# Fitting a minibinder to a restriction endonuclease

How does a binder cover a greasy patch without stranding the polar groups around it? This site, on a restriction endonuclease from a Gammaproteobacteria bacterium, combines hydrophobic strand and helix residues with loops bearing acidic side chains and glycines. Burying carbon is generally favorable, but a polar group stripped of water needs a new partner.

Target sequence: MTFPDERAFETHLRNIIASDITSETPKVYALDHKTIGDIVIARDGASPALFFLEVKYFQSSKGRLGVGTGAGGGIQPEILKRGPAYLETHLRWAFASDHHNPDEYWLATSDVVRQFIAGGGIGKKQNNIQERILRDHSSIDQAQLVDELKRWLLV

Starting binder, a helical minibinder of 78 residues: MTKDEELRAAILVLKNAKKPTSDDVFDVKDKLIEFAFDINDERDELLKSPDDNSEKLAAVAKRVQSIVRFMIKNIMGQ

The predicted pose of the binder on its target:
Amino acid sequence: MTFPDERAFETHLRNIIASDITSETPKVYALDHKTIGDIVIARDGASPALFFLEVKYFQSSKGRLGVGTGAGGGIQPEILKRGPAYLETHLRWAFASDHHNPDEYWLATSDVVRQFIAGGGIGKKQNNIQERILRDHSSIDQAQLVDELKRWLLV
Amino acid sequence: MTKDEELRAAILVLKNAKKPTSDDVFDVKDKLIEFAFDINDERDELLKSPDDNSEKLAAVAKRVQSIVRFMIKNIMGQ
Repeated sequence: MTFPDERAFETHLRNIIASDITSETPKVYALDHKTIGDIVIARDGASPALFFLEVKYFQSSKGRLGVGTGAGGGIQPEILKRGPAYLETHLRWAFASDHHNPDEYWLATSDVVRQFIAGGGIGKKQNNIQERILRDHSSIDQAQLVDELKRWLLV
Repeated sequence: MTKDEELRAAILVLKNAKKPTSDDVFDVKDKLIEFAFDINDERDELLKSPDDNSEKLAAVAKRVQSIVRFMIKNIMGQ
């Protein structure tokens, strides 16, 4: 699916979580808001947990294919710099692109994302994720994305 | 106020908002990420120690459980 902006991609992911990642136990909940870039997910049940899904959308219409730390991205450099073990297991990055196949998504750990930071390293004022991540990291279709999210959130 | 108390207060601000602003939501998200860093650091210290820290690790797990359930109750579930 092609989206007009990153917020539309984020909404699509929230709809997947609400509609396709359904389970009676454990049940998952996404925080409903319109802030660019993040989805906070809570899992209830026998093993309660907190998860984070960082959302990035590559748009060719901007004349450059950078993923910046736009408004609302304030903690992302610290996540990438420190690499806390909890967030390596409870945080994922979701990517899509307006100039790749509409049914192509990328789901990555911070460890993968670190390998694609431009601008002289992690901790610079503006960290850009290089678009070559979409070439070098394997894409998945929406059915596979749902399966990967289930494997991550429900286990 | 402890950081956990500040997080709970931010969650209640969001709960009580008639129409949540992006700032209200961002404040909760920011504090949740800080919470995740704090949990990570505490777990790392306890696991690094040669001591038996089973009780303290269980207390950390209970902190996570408490915050998750507080969020679901107040701002996530219907």

All structures here are modelled, so every effect on binding is a prediction rather than a measurement. Each step mutates the running best, initially the starting binder, and is compared with it. Mutated positions always belong to the binder.

## Step 1: N40->M + R69->W

Problem: Is N40->M + R69->W predicted to strengthen or weaken binding?

Solution: It is predicted to weaken it greatly and is discarded. In helix 2, N40 hydrogen-bonds to the backbone of target A85 and Y86; methionine only packs, against Y86 and H90. In helix 3, R69 forms a salt bridge with target D44; tryptophan offers an uncharged hydrogen bond instead. Either mutation could be responsible.

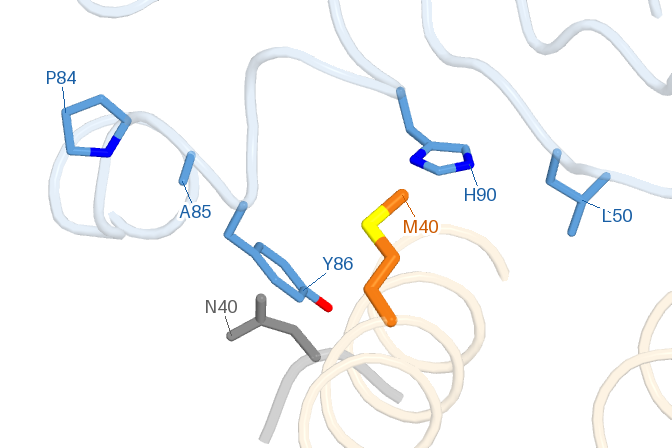
N40->M near target A85, Y86 and H90, with the old side chain gray, the new one orange and the target blue. Each close-up shows one of several predicted models, with close polar atoms joined by dashes; the discussion ignores those that don't recur across predictions.

## Step 2: L32->R + I75->M

Problem: Should we expect L32->R + I75->M to boost binding?

Solution: No, expect a steep decline; both are dropped. L32 in helix 2 rests on target V40, L50 and F52, and binder I75 in helix 3 on target L31. The variant has no reliable modelled placement. Burying arginine among hydrophobic residues is plausibly costly, though neither mutation is tested alone.

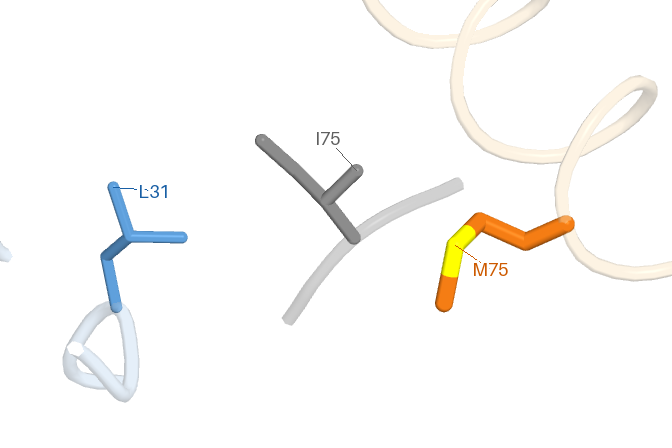
I75->M near target L31, with the variant laid onto the earlier pose.

## Step 3: K29->L

Problem: Is predicted binding preserved with K29->L?

Solution: No, it is sharply reduced, so lysine stays. From helix 2, K29 forms a salt bridge with target D38. The leucine variant cannot be placed with confidence, suggesting that this polar spot needs lysine's charged, hydrogen-bonding tip.

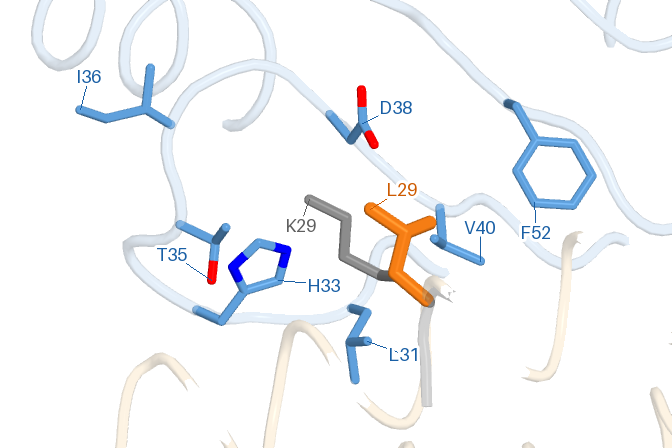
K29->L near target D38 and V40, with the variant laid onto the earlier pose.

## Step 4: R69->E

Problem: What is the predicted impact of R69->E on binding strength?

Solution: It falls steeply, and arginine stays. R69 pairs with target D44 and hydrogen-bonds to the G45 backbone, whereas glutamate makes no lasting contact. Like tryptophan, it lacks the positive charge that D44 appears to favor, and it may also be repelled.

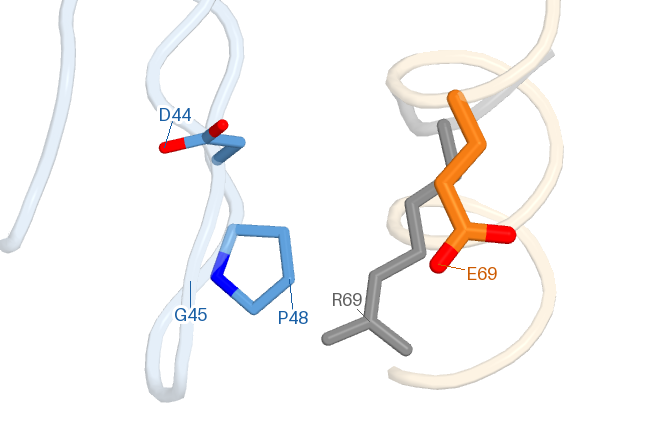
R69->E near target D44, G45 and P48.

## Step 5: V25->I

Problem: Is V25->I predicted to help, hurt or be neutral?

Solution: Neutral, so valine remains. In helix 2, V25 touches target H33, while isoleucine touches I36 in the same loop. One small hydrophobic contact seems to replace another.

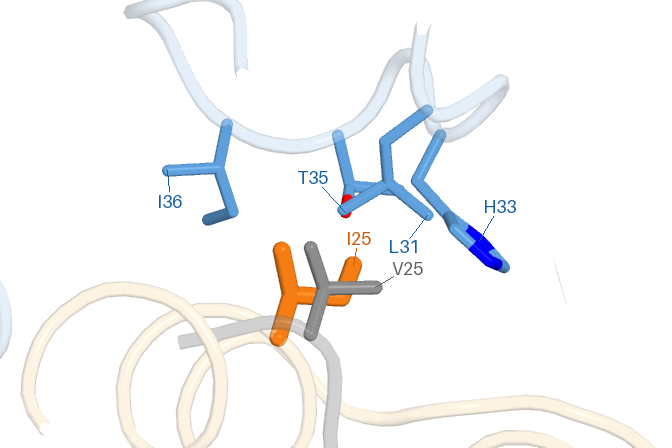
V25->I near target H33, T35 and I36.

## Step 6: F37->I

Problem: Is the F37->I variant predicted to be a stronger binder?

Solution: Yes, and it becomes the running best. The helix 2 phenylalanine touches target I75, E78, I79, R82, P84 and L87; isoleucine retains only P84 and L87. Elsewhere, binder F26 gains target G73, F35 gains target L50, and K29 forms a salt bridge with target E54, while N40 loses its hydrogen bonds to the target backbone. A smaller side chain may let the whole helix seat better.

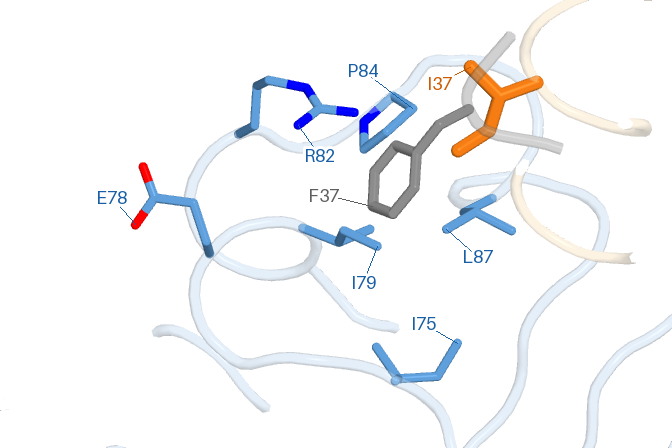
F37->I near target I79, R82, P84 and L87.

## Step 7: I33->S

Problem: Is I33->S predicted to strengthen or weaken binding?

Solution: It is predicted to weaken it severely and is rejected. I33, in helix 2, lies against target F52 and I75. With serine, no dependable bound arrangement emerges; a small polar side chain probably leaves this hydrophobic surface uncovered.

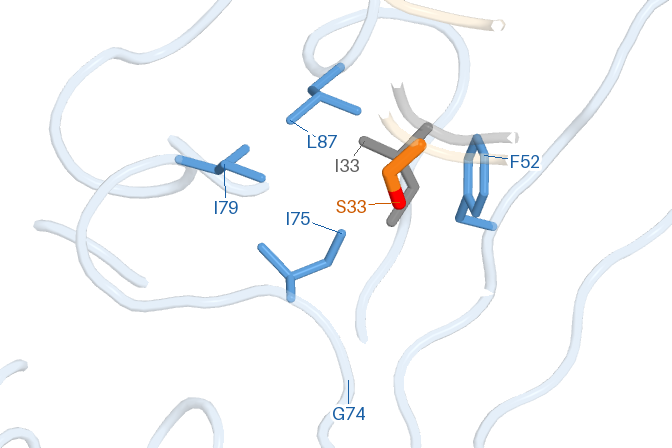
I33->S near target F52, I75 and I79.

## Step 8: I37->Y

Problem: Should we expect I37->Y to boost binding?

Solution: No, expect a large decline; isoleucine stays. Tyrosine keeps target L87 but trades P84 for R82, and binder K29 loses target V40. Both aromatic residues fare worse than isoleucine here, which suggests that a ring fits awkwardly.

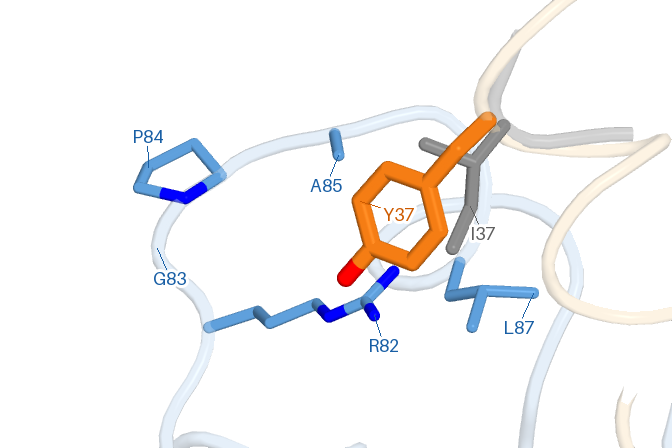
I37->Y near target R82, P84 and L87.

## Step 9: I33->L + N40->G

Problem: Is predicted binding preserved with I33->L + N40->G?

Solution: Preserved and improved, giving a new running best with both mutations. Leucine covers target F52 and I75 as isoleucine did. N40 leans on target Y86, whereas glycine scarcely reaches it, and binder I39 now packs there. Leucine may fit better, or glycine may make room; the step cannot separate them.

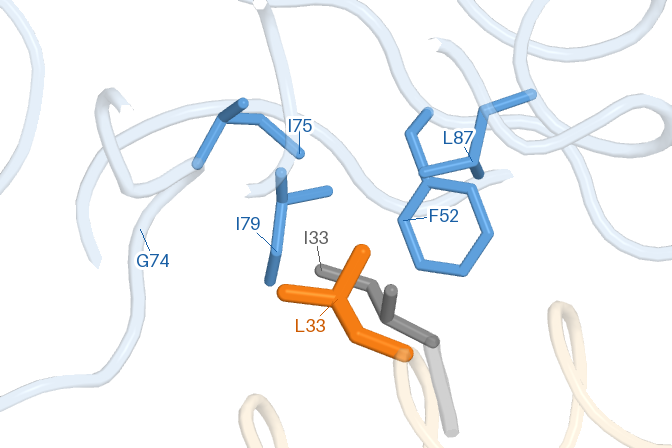
I33->L near target F52, I75 and L87.

## Step 10: D27->L + M76->I

Problem: What is the predicted impact of D27->L + M76->I on binding strength?

Solution: It decreases, and neither is kept. Position 27, in helix 2, has no persistent target contact either way. In helix 3, M76 spans target Y29, A30 and L31, but isoleucine misses A30. Shorter reach may matter, although losing the aspartate could also contribute.

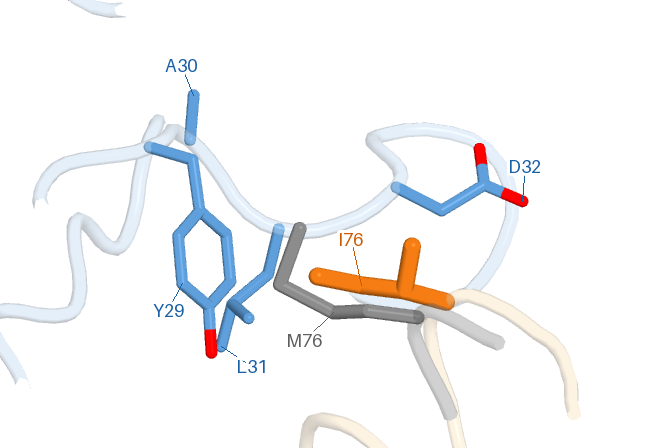
M76->I near target Y29, A30 and L31.

## Step 11: A61->R

Problem: Is A61->R predicted to help, hurt or be neutral?

Solution: Neutral, so alanine remains. A61 in helix 3 only grazes target P48. Arginine packs against it but gains no charged partner, and the added contact apparently counts for little.

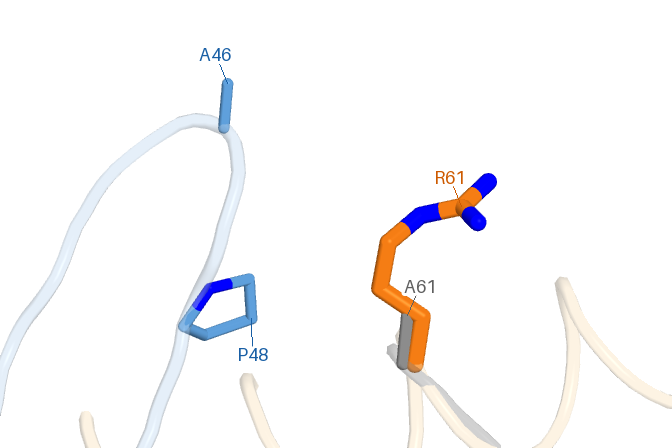
A61->R near target A46 and P48.

## Step 12: L14->V

Problem: Is the L14->V variant predicted to be a stronger binder?

Solution: No, it should bind about as well, and leucine stays. L14 reaches from helix 1 to target H33. The shorter valine loses that contact, which therefore seems dispensable.

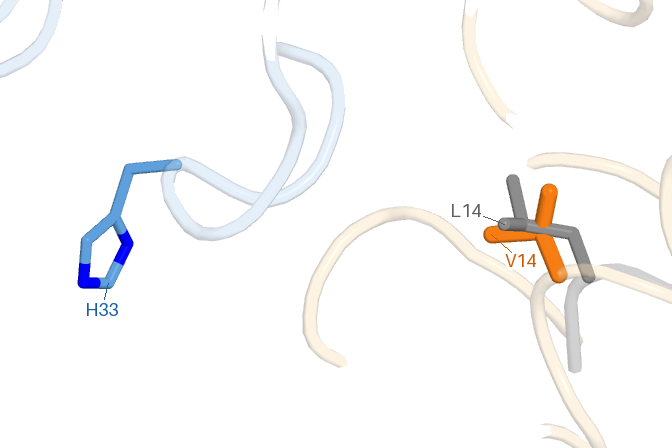
L14->V near target H33.

## Step 13: A61->R + M71->L

Problem: Is A61->R + M71->L predicted to strengthen or weaken binding?

Solution: Neither; predicted binding stays about level, and the running best stands. Arginine again meets target P48, while leucine in helix 3 largely gives up methionine's contact with target L50. One change could be masking the other.

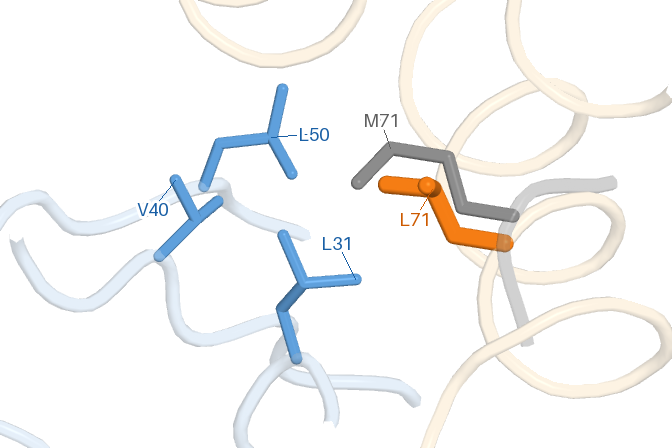
M71->L near target L31, V40 and L50.

## Step 14: M71->L

Problem: Should we expect M71->L alone to boost binding?

Solution: No, expect no real change; methionine stays. Leucine again only brushes target L50, so it evidently needs no compensation from arginine. Binder F35 also covers L50, perhaps explaining the tolerance.

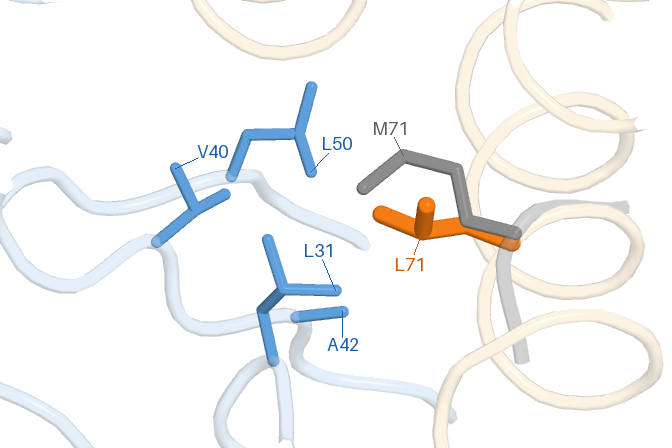
M71->L near target V40, A42 and L50.

## Step 15: F26->Q + A61->R

Problem: Is predicted binding preserved with F26->Q + A61->R?

Solution: Yes, essentially preserved, though neither is adopted. In helix 2, F26 lies across target A71, G72 and G73. Glutamine keeps G72 and hydrogen-bonds to the G73 backbone, while binder K29 loses its own bond there. Arginine touches target P48 as before. This glycine-rich loop seems to accept either a ring or an amide.

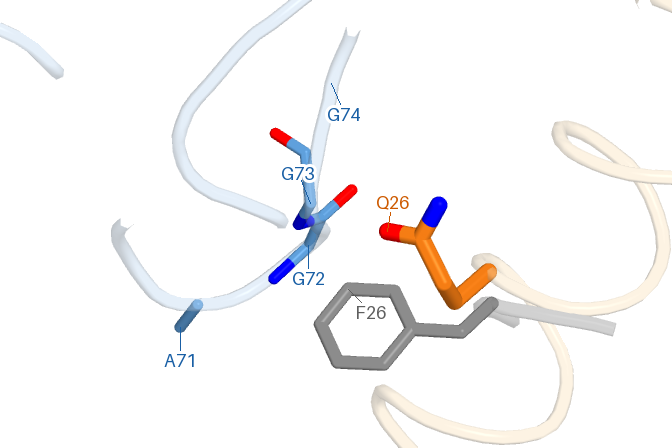
F26->Q near target A71, G72 and G73.

## Step 16: E6->Q

Problem: What is the predicted impact of E6->Q on binding strength?

Solution: It is essentially unaffected, and glutamate stays. Neither side chain at this helix 1 position engages the target, so removing the charge probably matters little.

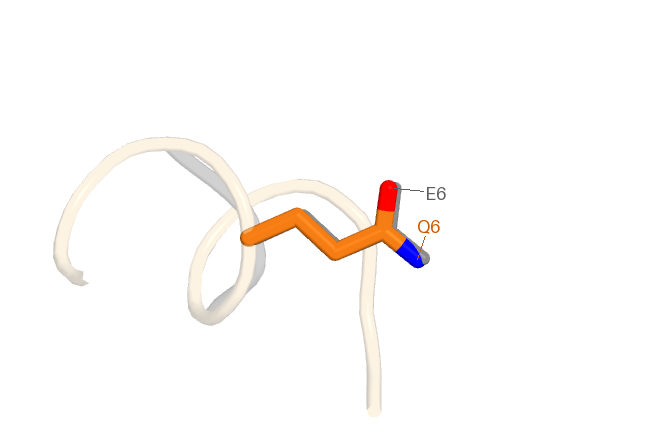
E6->Q, with no target residue close enough to be drawn.

## Step 17: A61->R + G77->L

Problem: Is A61->R + G77->L predicted to help, hurt or be neutral?

Solution: Neutral, and neither is carried forward. Arginine reaches target P48 once more. Position 77, in the binder's tail, makes no stable target contact as glycine or leucine, so the added hydrophobic bulk presumably goes unused.

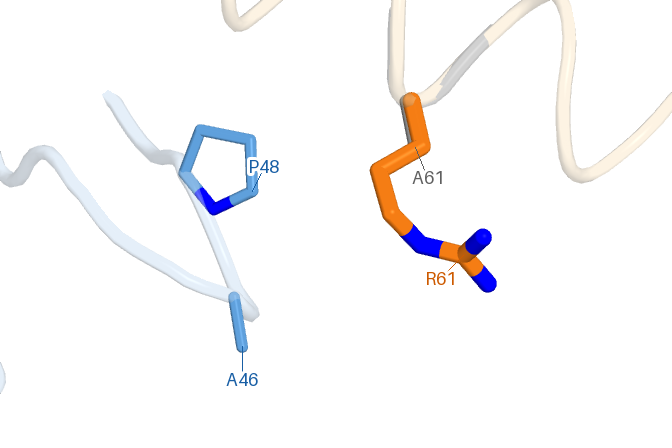
A61->R near target A46 and P48.

## Step 18: A36->L + M76->F

Problem: Is the A36->L + M76->F variant predicted to be a stronger binder?

Solution: No, it is predicted to be much weaker and is discarded. A36 in helix 2 nestles against target F52 and Y86; leucine exchanges F52 for L87. Phenylalanine at 76 keeps target L31 but loses Y29 and A30. The binder shifts, with L14 and P20 leaving target H33. Extra bulk at either position may push it out of register.

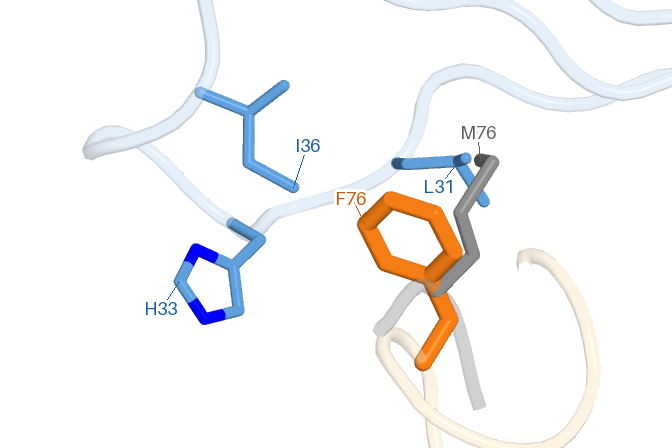
M76->F near target L31, H33 and I36, with the old binder laid onto the new pose.

## What the target wants from a binder

The overall best comes from step 9 and carries I33->L + F37->I + N40->G. Its interface is modelled with confidence, and it is predicted to bind far better than the start.

Final sequence: MTKDEELRAAILVLKNAKKPTSDDVFDVKDKLLEFAIDIGDERDELLKSPDDNSEKLAAVAKRVQSIVRFMIKNIMGQ

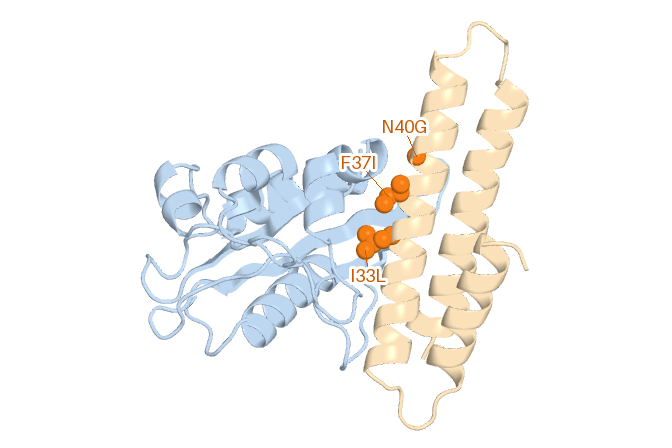
The final complex, with the target pale blue, the binder pale orange and side chains that differ from the start as orange spheres.

The predictions favor a closely fitted hydrophobic face on helix 2: binder L32, L33 and A36 against target F52, and a compact I37 against target P84 and L87. Binder I39 covers target Y86, with glycine beside it at 40. On helix 3, binder V68, I72, I75 and M76 extend the packing over target L50, A42, Y29 and L31.

They also favor positive side chains at two positions. Binder R69 pairs with target D44, and K29, in the final model, hydrogen-bonds to the backbone of target G37 and G73. Binder positions 6, 14, 25, 26, 61, 71 and 77 tolerate the substitutions tried.

The models argue against leucine at 29, an acid at 69, serine at 33 and aromatic rings at 37. Paired mutations also raise suspicion about charge at 32, bulk at 36 and replacing M76. Throughout, fit and chemical matching appear to matter more than touching additional target residues.